The starting design is a 77-residue minibinder that lays a four-stranded sheet against a loop-rich surface of its target, a bacterial SET domain-containing protein-lysine N-methyltransferase. All structures and binding outcomes here are computed predictions, with no measurements behind them.

The target sequence is MIRVFEGIEVRSSDIEGVGVFAARRFEPGERILRFDHSDPLGPDRPQRPDLGEREVYVDQIAGGVQVYLPAPGRHVNSSCDPSARVRWDDGECWAVAYRVIEPGEEITVDYVIATHGEEAQECRCGASRCRGVIPGSVFDLGDAWLREYEPLMAEWFIRENLPEYLAMCDRLGIRPRV

The starting binder is MVLQYKKGGLRIIGEKRGSKRIVVRIYVKEDGKAINIRAILRKKSKNYKKLEEKIKGLSPETRKEILKVVEKFRKMI

The two are predicted to dock like this:
């Protein structure tokens, strides 16, 4: 089944389950979709398995807040060679084209960029540079990855993981953004 | 397969992740606070150190109940 949204489609993915695909060309820096964070989870609104809600569709944002993501954003898969990046603009969270994306290409981000304190996961994204893993911490990546990804880290993520970030910046000779 | 536990202000949901792991979501109201905790555990591991750190701020009774339920869920999945 294909679910159509403005400029994108949700359908089967060779990476994992379903994915989000471009239905038109996107230029670098162009907004693709908004991650809707309006449904926070907690004791008064827990995950509802009896209504088909899945843990895999729960996202964590600033302050340890966890939200239940609706489609299409919940279907954005991880890739070690992502077509998109996550960007926070005025308190809203967007998938933004990281390179030119042609119709039919999958919209992906690299989940590791906002990851710290987690268990590592297997990665089967199929990219030529695939790490084979999504590390439990972005700070476990090698220096070349960190140089590419440091500009993509959200300010809230940096502030919440400041010791690790500063140690990385010092090792790499990067001037900290905070 | 989804496992659920509810008692008072505590709710725990366990969901299988692949063949060897369980993800556990813990919702708890305690002392006027609302807390939402996630832990990923290996089916064959009794290592709860990361979970214990995440629940450290809860009462001893609540922490004990959580570990008991999570151990039960890990064995069932």
């Amino acid at each position: 089944m294909i679910r159509v949204f403005e400029g994108i489609e949700v359908r089967s993915s060779d990476i994992e389950g379903v994915g989000v695909f471009a239905a038109r060309r996107f230029e670098p820096g162009e907004r693709i979709l908004r991650f809707d964070h309006s449904d926070p989870l907690g004791p008064d609104r827990p995950q509802r398995p009896d209504l088909g809600e899945r843990e895999v569709y729960v996202d964590q944002i600033a302050g340890g807040v966890q939200v239940y993501l609706p489609a299409p954003g919940r279907h954005v898969n991880s890739s070690c060679d992502p077509s998109a990046r996550v960007r926070w603009d005025d308190g809203e969270c967007w998938a933004v084209a990281y390179r030119v994306i042609e119709p039919g290409e999958e919209i992906t981000v690299d989940y590791v960029i906002a990851t710290h304190g987690e268990e590592a996961q297997e990665c089967r994204c199929g990219a030529s540079r695939c790490r084979g893993v999504i590390p439990g911490s972005v700070f476990d990546l090698g220096d070349a990855w960190l140089r590419e990804y440091e500009p993509l880290m959200a300010e809230w993520f940096i502030r919440e993981n400041l010791p690790e970030y500063l140690a990385m910046c010092d090792r790499l000779g990067i001037r900290p953004r905070v | 397969m989804v496992l659920q536990y509810k008692k008072g202000g505590l709710r725990i949901i366990g969901e299988k992740r692949g063949s060897k792991r369980i993800v556990v979501r813990i919702y708890v109201k305690e002392d006027g606070k609302a807390i939402n905790i996630r832990a990923i555990l290996r089916k064959k591991s009794k290592n709860y150190k990361k979970l214990e750190e995440k629940i450290k701020g809860l009462s001893p009774e609540t922490r004990k109940e959580i570990l008991k339920v999570v151990e039960k869920f890990r064995k069932m999945i």

The binder's Tyr27 rests on target Leu41, Gly42, Pro43 and Pro46, while its Val2 and Ile13 cover target Pro49. Its Arg17, Arg25 and Arg38 form salt bridges with target Glu55. This design is the first running best, the binder on which each variant is built and against which it is judged.

Is a variant with leucine in place of Arg11, glutamate in place of Lys29 and lysine in place of Arg42 a stronger or weaker predicted binder? Far weaker, with no reliable pose. Lys29 pairs with target Asp44, so reversing its charge plausibly creates repulsion, though the other substitutions may contribute.

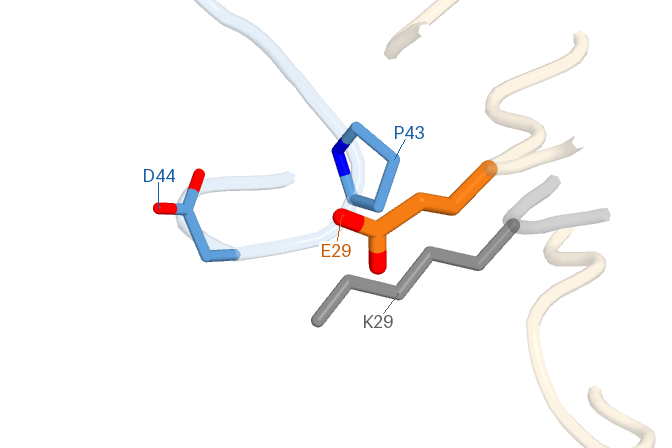
Glutamate (orange) in place of Lys29 (gray), beside target Pro43 and Asp44 (blue). Here and below, any dashes link polar atoms that lie close in one sampled model; the text goes by what most predictions agree on, which may be fewer bonds.

Are alanine in place of Val28, glutamine in place of Lys29 and valine in place of Arg38 bad news for predicted binding? Yes, very bad: no convincing complex emerges. Val28 only grazes the target, so the likelier cost is losing the salt bridges from Lys29 to target Asp44 and from Arg38 to target Glu55 and Glu118.

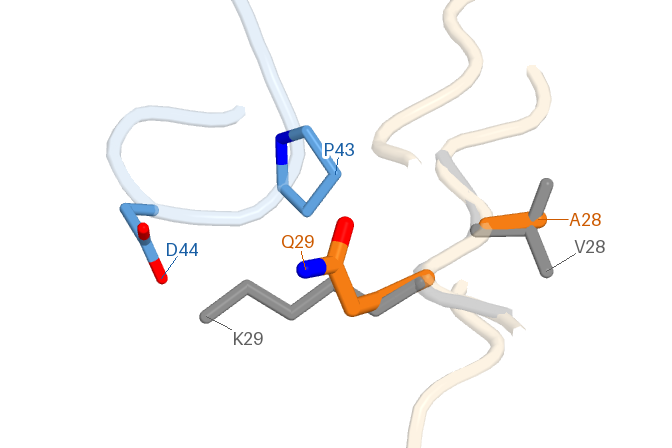
Glutamine in place of Lys29 and alanine in place of Val28, laid onto the earlier pose by target Pro43 and Asp44.

Is a variant with valine in place of Ile13, leucine in place of Arg25 and lysine in place of Arg42 expected to bind worse? Yes, worse. Val13 keeps target Pro49 but no longer reaches target Gln47. Leu25 packs against target Gln47, Glu55 and Val58, giving up arginine's bonds to target Glu55 and Gln66. Which change matters is unresolved.

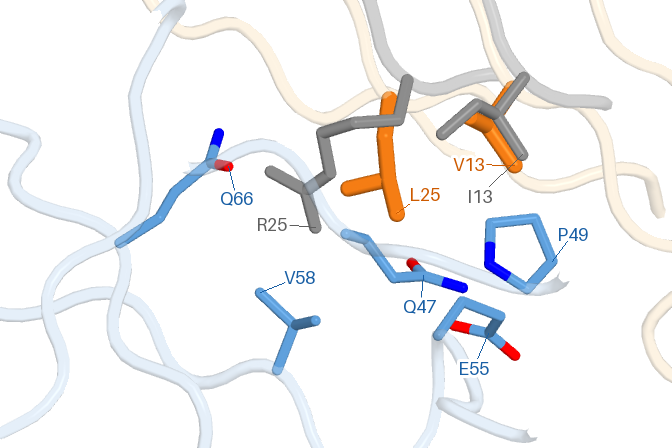
Leucine in place of Arg25 and valine in place of Ile13, with target Gln47, Pro49, Glu55, Val58 and Gln66.

Is predicted binding lost with valine in place of both Arg11 and Ile13, and aspartate in place of Ser19? No, it is roughly preserved, though the substitutions are not kept. The valines still meet target Pro46 and Pro49, and binder position 19 makes no lasting contact. Small nonpolar side chains apparently suffice against these proline rings.

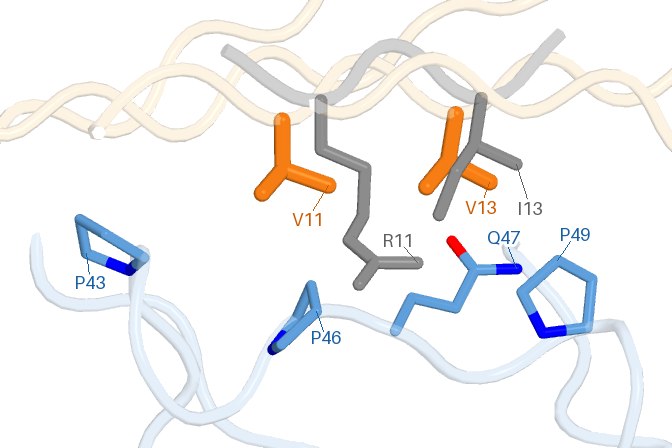
Valine in place of Ile13 and Arg11, with target Pro43, Pro46, Gln47 and Pro49.

Do leucine in place of Arg17, asparagine in place of Val23 and phenylalanine in place of Tyr27 impair modelled binding? Yes, severely, and the binder cannot be placed with confidence. Leucine cannot keep Arg17's salt bridge to target Glu55, asparagine makes Val23's contact there polar, and phenylalanine removes a hydroxyl. Their effects cannot be separated here.

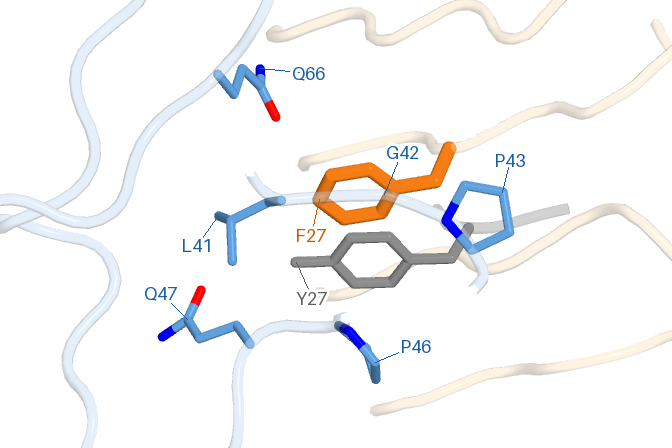
Phenylalanine in place of Tyr27, near target Leu41, Gly42, Pro43, Pro46 and Gln47.

Do leucine in place of Val2, serine in place of Ala34 and phenylalanine in place of Asn36 strengthen the predicted hold on the target? No, it weakens greatly, leaving no dependable pose. Asn36 hydrogen-bonds to the target's Leu41 backbone and Gln66. A phenyl ring can do neither and may crowd the site.

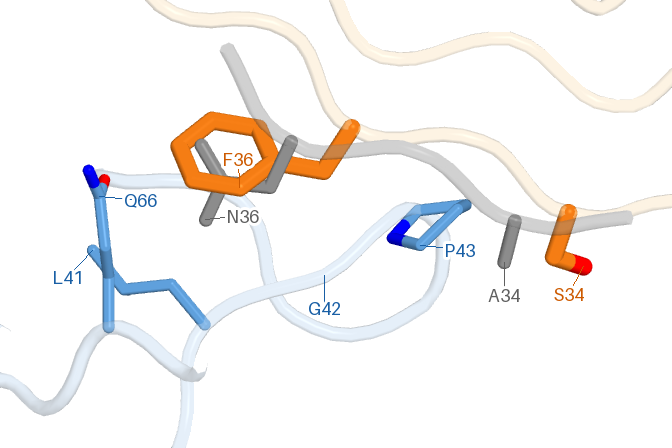
Phenylalanine in place of Asn36 and serine in place of Ala34, with target Leu41, Gly42, Pro43 and Gln66.

Do valine in place of Gln4, glycine in place of Glu15 and methionine in place of Val23 make a stronger or weaker predicted binder? Much weaker, with its placement uncertain. Glu15 bonds to the target's Gln47, Arg54 and Glu55 backbone. Glycine offers no side chain for this and may loosen the strand, while Val4 cannot keep glutamine's hydrogen bond to target Asp50.

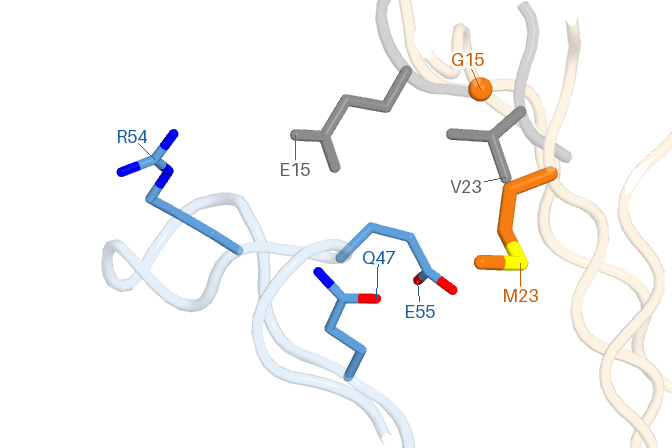
Glycine in place of Glu15 and methionine in place of Val23, with target Gln47, Arg54 and Glu55.

Is it bad news for computed binding to put aspartate in place of Glu15, valine in place of Arg38 and leucine in place of Lys50? Yes, very bad, and no trustworthy pose results. Arg38 and Lys50 between them pair with target Glu55, Glu118 and Glu119, so removing both charges probably suits this acidic patch poorly.

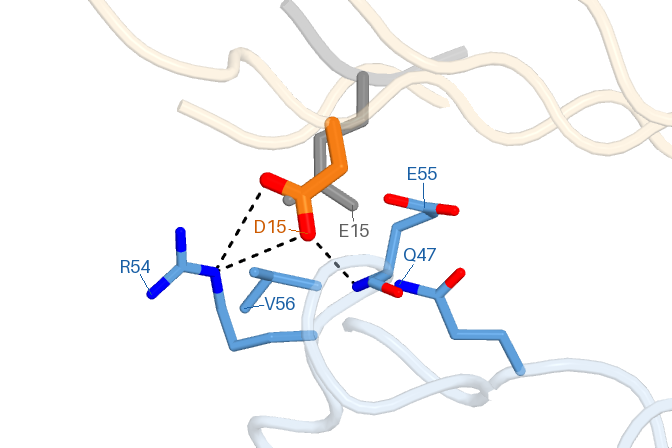
Aspartate in place of Glu15, with target Gln47, Arg54, Glu55 and Val56.

Is a variant with isoleucine in place of Val2, phenylalanine in place of Tyr27 and isoleucine in place of the binder's Leu41 expected to bind worse? No, far better, and it becomes the running best. Phe27 loses tyrosine's hydrogen bond to the target's Gln47 backbone but packs against that residue and the same proline-rich loop. Ile2 still covers target Pro49, and Ile41 has no steady contact. The binder's Arg21 gains a salt bridge to target Glu119, while its Arg17 loses one to target Glu55. A more nonpolar face may suit the loop, but the contacts do not explain so large a gain.

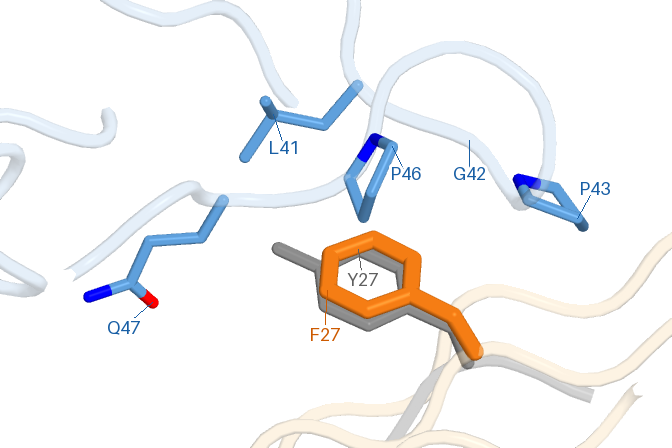
Phenylalanine in place of Tyr27, against target Leu41, Gly42, Pro43, Pro46 and Gln47.

Is modelled binding lost with aspartate in place of both Glu15 and Lys29, and valine in place of Arg42? Yes, it declines steeply, and no credible complex forms. Two positive charges disappear opposite an acidic surface, and Asp29 may repel target Asp44, the lysine's former partner.

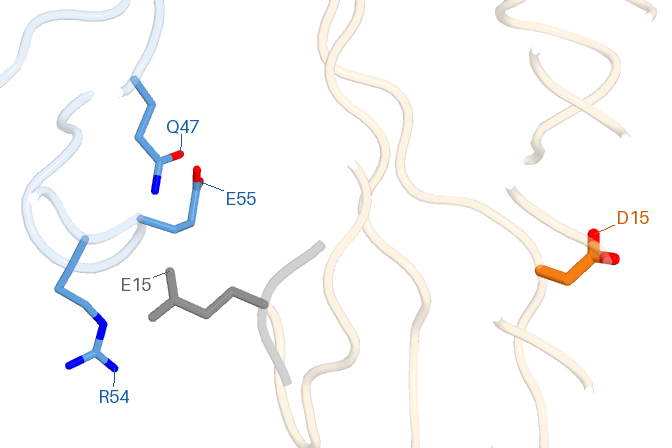
Aspartate in place of Glu15, laid onto the earlier pose by target Gln47, Arg54 and Glu55.

Do leucine in place of Arg25, threonine in place of Asn36 and lysine in place of Arg42 impair predicted binding? No, they improve it, and all three join the running best. Leu25 trades polar bonds to target Glu55 and Gln66 for packing against target Gln47 and Val58. Thr36, a residue well suited to strands, keeps the hydrogen bond to the target's Leu41 backbone. Lys42 forms a salt bridge with target Glu119, which arginine only brushed. Leu25 and Lys42 also appear together in an earlier, poorer variant, so their value seems to depend on the residues around them.

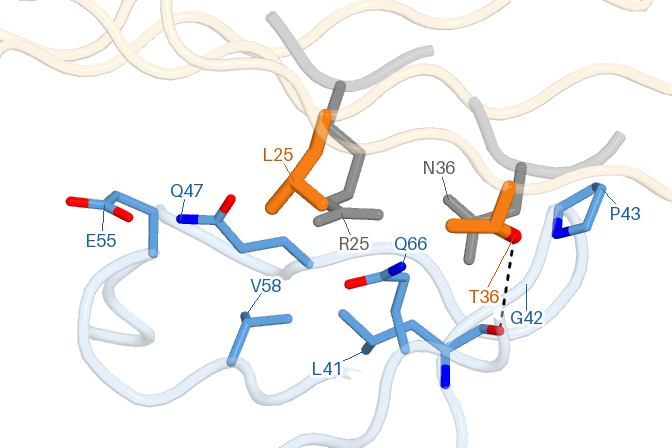
Leucine in place of Arg25 and threonine in place of Asn36, near target Leu41, Gln47, Glu55, Val58 and Gln66.

Do glutamine in place of Glu15, histidine in place of Arg17 and leucine in place of Arg38 strengthen the computed grip? No, it gets far weaker. The salt bridges to target Arg54 and Glu55 vanish, and the binder adopts a different pose, with Leu38 against target Arg3 and Phe5. Those charge pairs probably help select the original site.

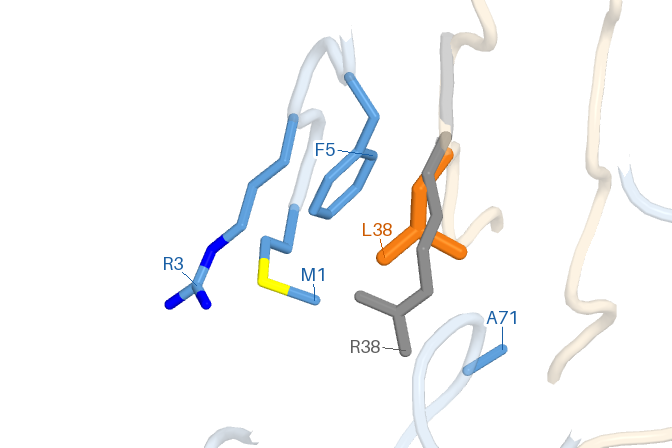
Leucine in place of Arg38, with the old binder laid onto the new pose by target Met1, Arg3, Phe5 and Ala71.

Is the predicted binder stronger or weaker with leucine in place of Glu15, glutamate in place of Arg17 and arginine in place of Lys42? Far weaker, without a settled pose. Leu15 cannot pair with target Arg54, and Glu17 would face a like charge in target Glu55, both plausible causes.

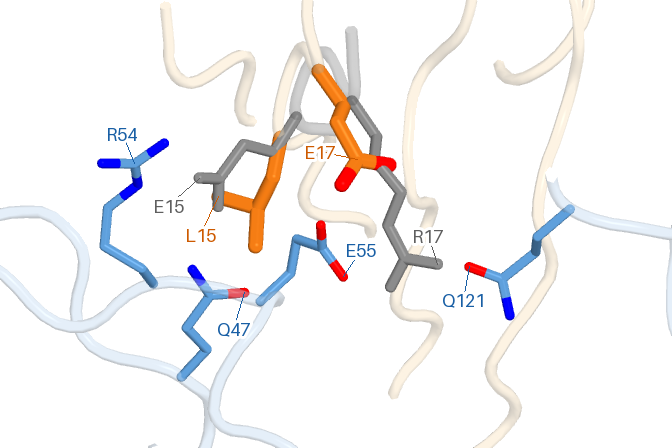
Leucine in place of Glu15 and glutamate in place of Arg17, laid onto the earlier pose by target Gln47, Arg54, Glu55 and Gln121.

Are isoleucine in place of Arg17, lysine in place of Arg21 and leucine in place of Lys54 bad news for predicted binding? Yes, they are. Ile17 loses arginine's bonds to target Glu55 and Gln121, Lys21 misses the backbone of target Ala120, and Leu54 lets go of target Glu118. The binder's Arg38 picks up that glutamate, apparently without making up the difference.

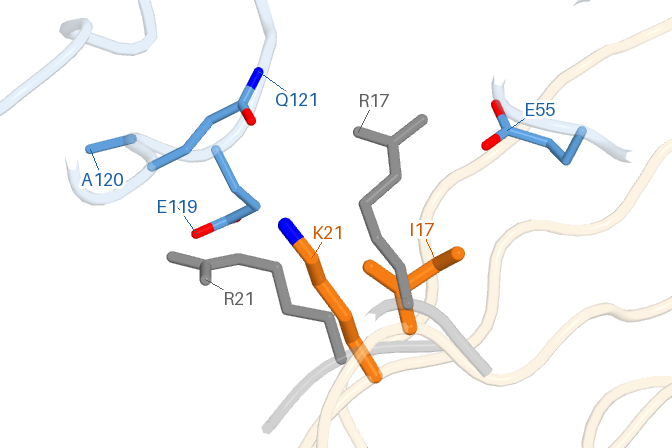
Isoleucine in place of Arg17 and lysine in place of Arg21, with target Glu55, Glu119, Ala120 and Gln121.

Is a variant with aspartate in place of Glu15, threonine in place of Val23 and serine in place of Ala34 expected to bind worse? Yes, far worse. Yet all three keep their predecessors' contacts. The binder's Arg17 and Arg21 lose hydrogen bonds to target Gln121 and Ala120, but other contacts form, so the size of the drop is largely unexplained.

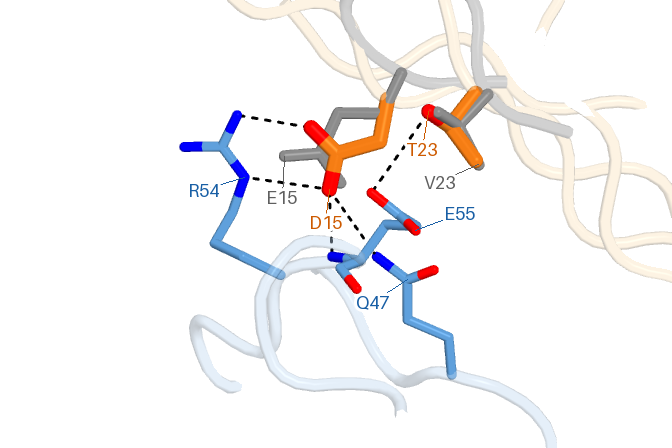
Aspartate in place of Glu15 and threonine in place of Val23, with target Gln47, Arg54 and Glu55.

Is computed binding lost with aspartate in place of Glu15, leucine in place of Arg21 and phenylalanine in place of Leu25? Yes, it falls sharply, and the pose becomes uncertain. Leu21 cannot keep arginine's hydrogen bond to target Ala120, and Phe25 may be too bulky where leucine meets target Gln47 and Val58.

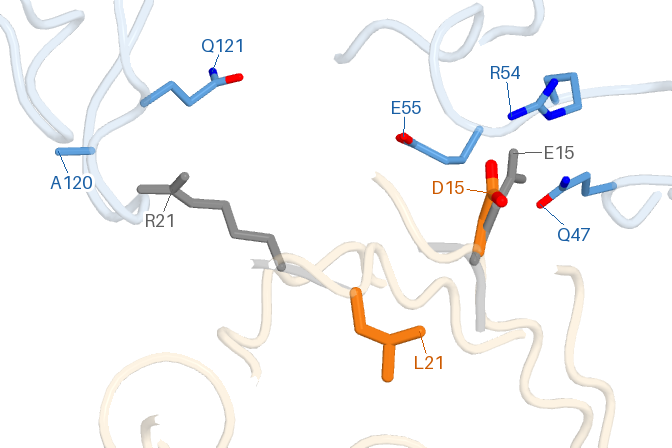
Aspartate in place of Glu15 and leucine in place of Arg21, laid onto the earlier pose near target Arg54, Glu55 and Ala120.

Do lysine in place of Gln4, leucine in place of Ile13 and valine in place of Lys50 impair modelled binding? Yes, severely. Lys4 gains a salt bridge to target Asp50, and Leu13 packs as before. Val50 still touches target Glu118 and Glu119 but lacks lysine's charge and its hydrogen bond to the backbone there. That loss, with broken hydrogen bonds from the binder's Glu15 and Arg21, may outweigh the new pairing.

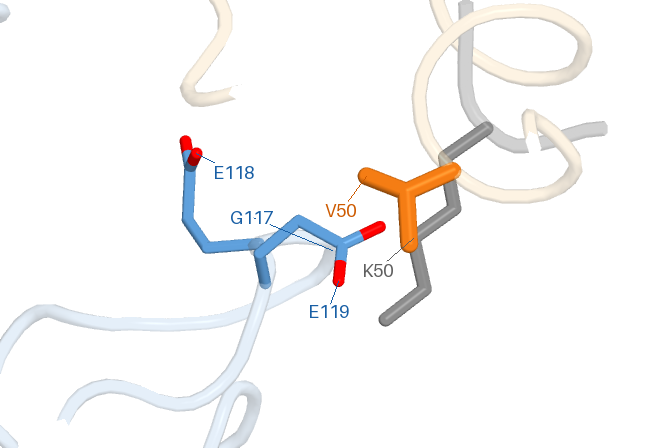
Valine in place of Lys50, with target Gly117, Glu118 and Glu119.

The best design overall carries Ile2, Leu25, Phe27, Thr36, Ile41 and Lys42. It is predicted to bind far better than the start, with a confidently modelled interface.

Its sequence is MILQYKKGGLRIIGEKRGSKRIVVLIFVKEDGKAITIRAIIKKKSKNYKKLEEKIKGLSPETRKEILKVVEKFRKMI

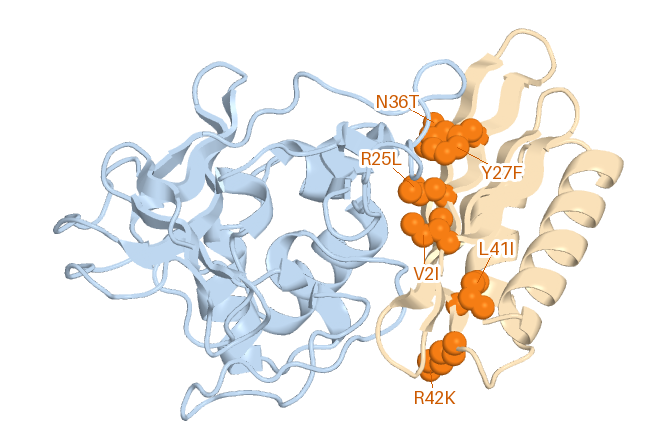
The final complex, target pale blue and binder pale orange, with side chains that differ from the start as orange spheres.

The predictions favor a binder with a nonpolar face for the target's proline-rich loop: Phe27 and Ala34 at target Pro43, Ile2 and Ile13 at target Pro49, and Leu25 nearby on target Gln47 and Val58. Binder position 36 appears to need a compact hydrogen-bonding side chain, such as threonine, for the target's Leu41 backbone.

Around that face they favor complementary charges: Glu15 for target Arg54, Arg17 and Arg38 for target Glu55, Lys29 for target Asp44, and Lys42, Lys50 and Lys54 for target Glu118 and Glu119, with Arg21 reaching the backbone of target Ala120. They argue against removing or reversing these charges, shortening Glu15, putting aromatic rings at binder positions 25 or 36, or making positions 23 and 34 polar. Because every variant combines substitutions, each single-position preference remains an inference.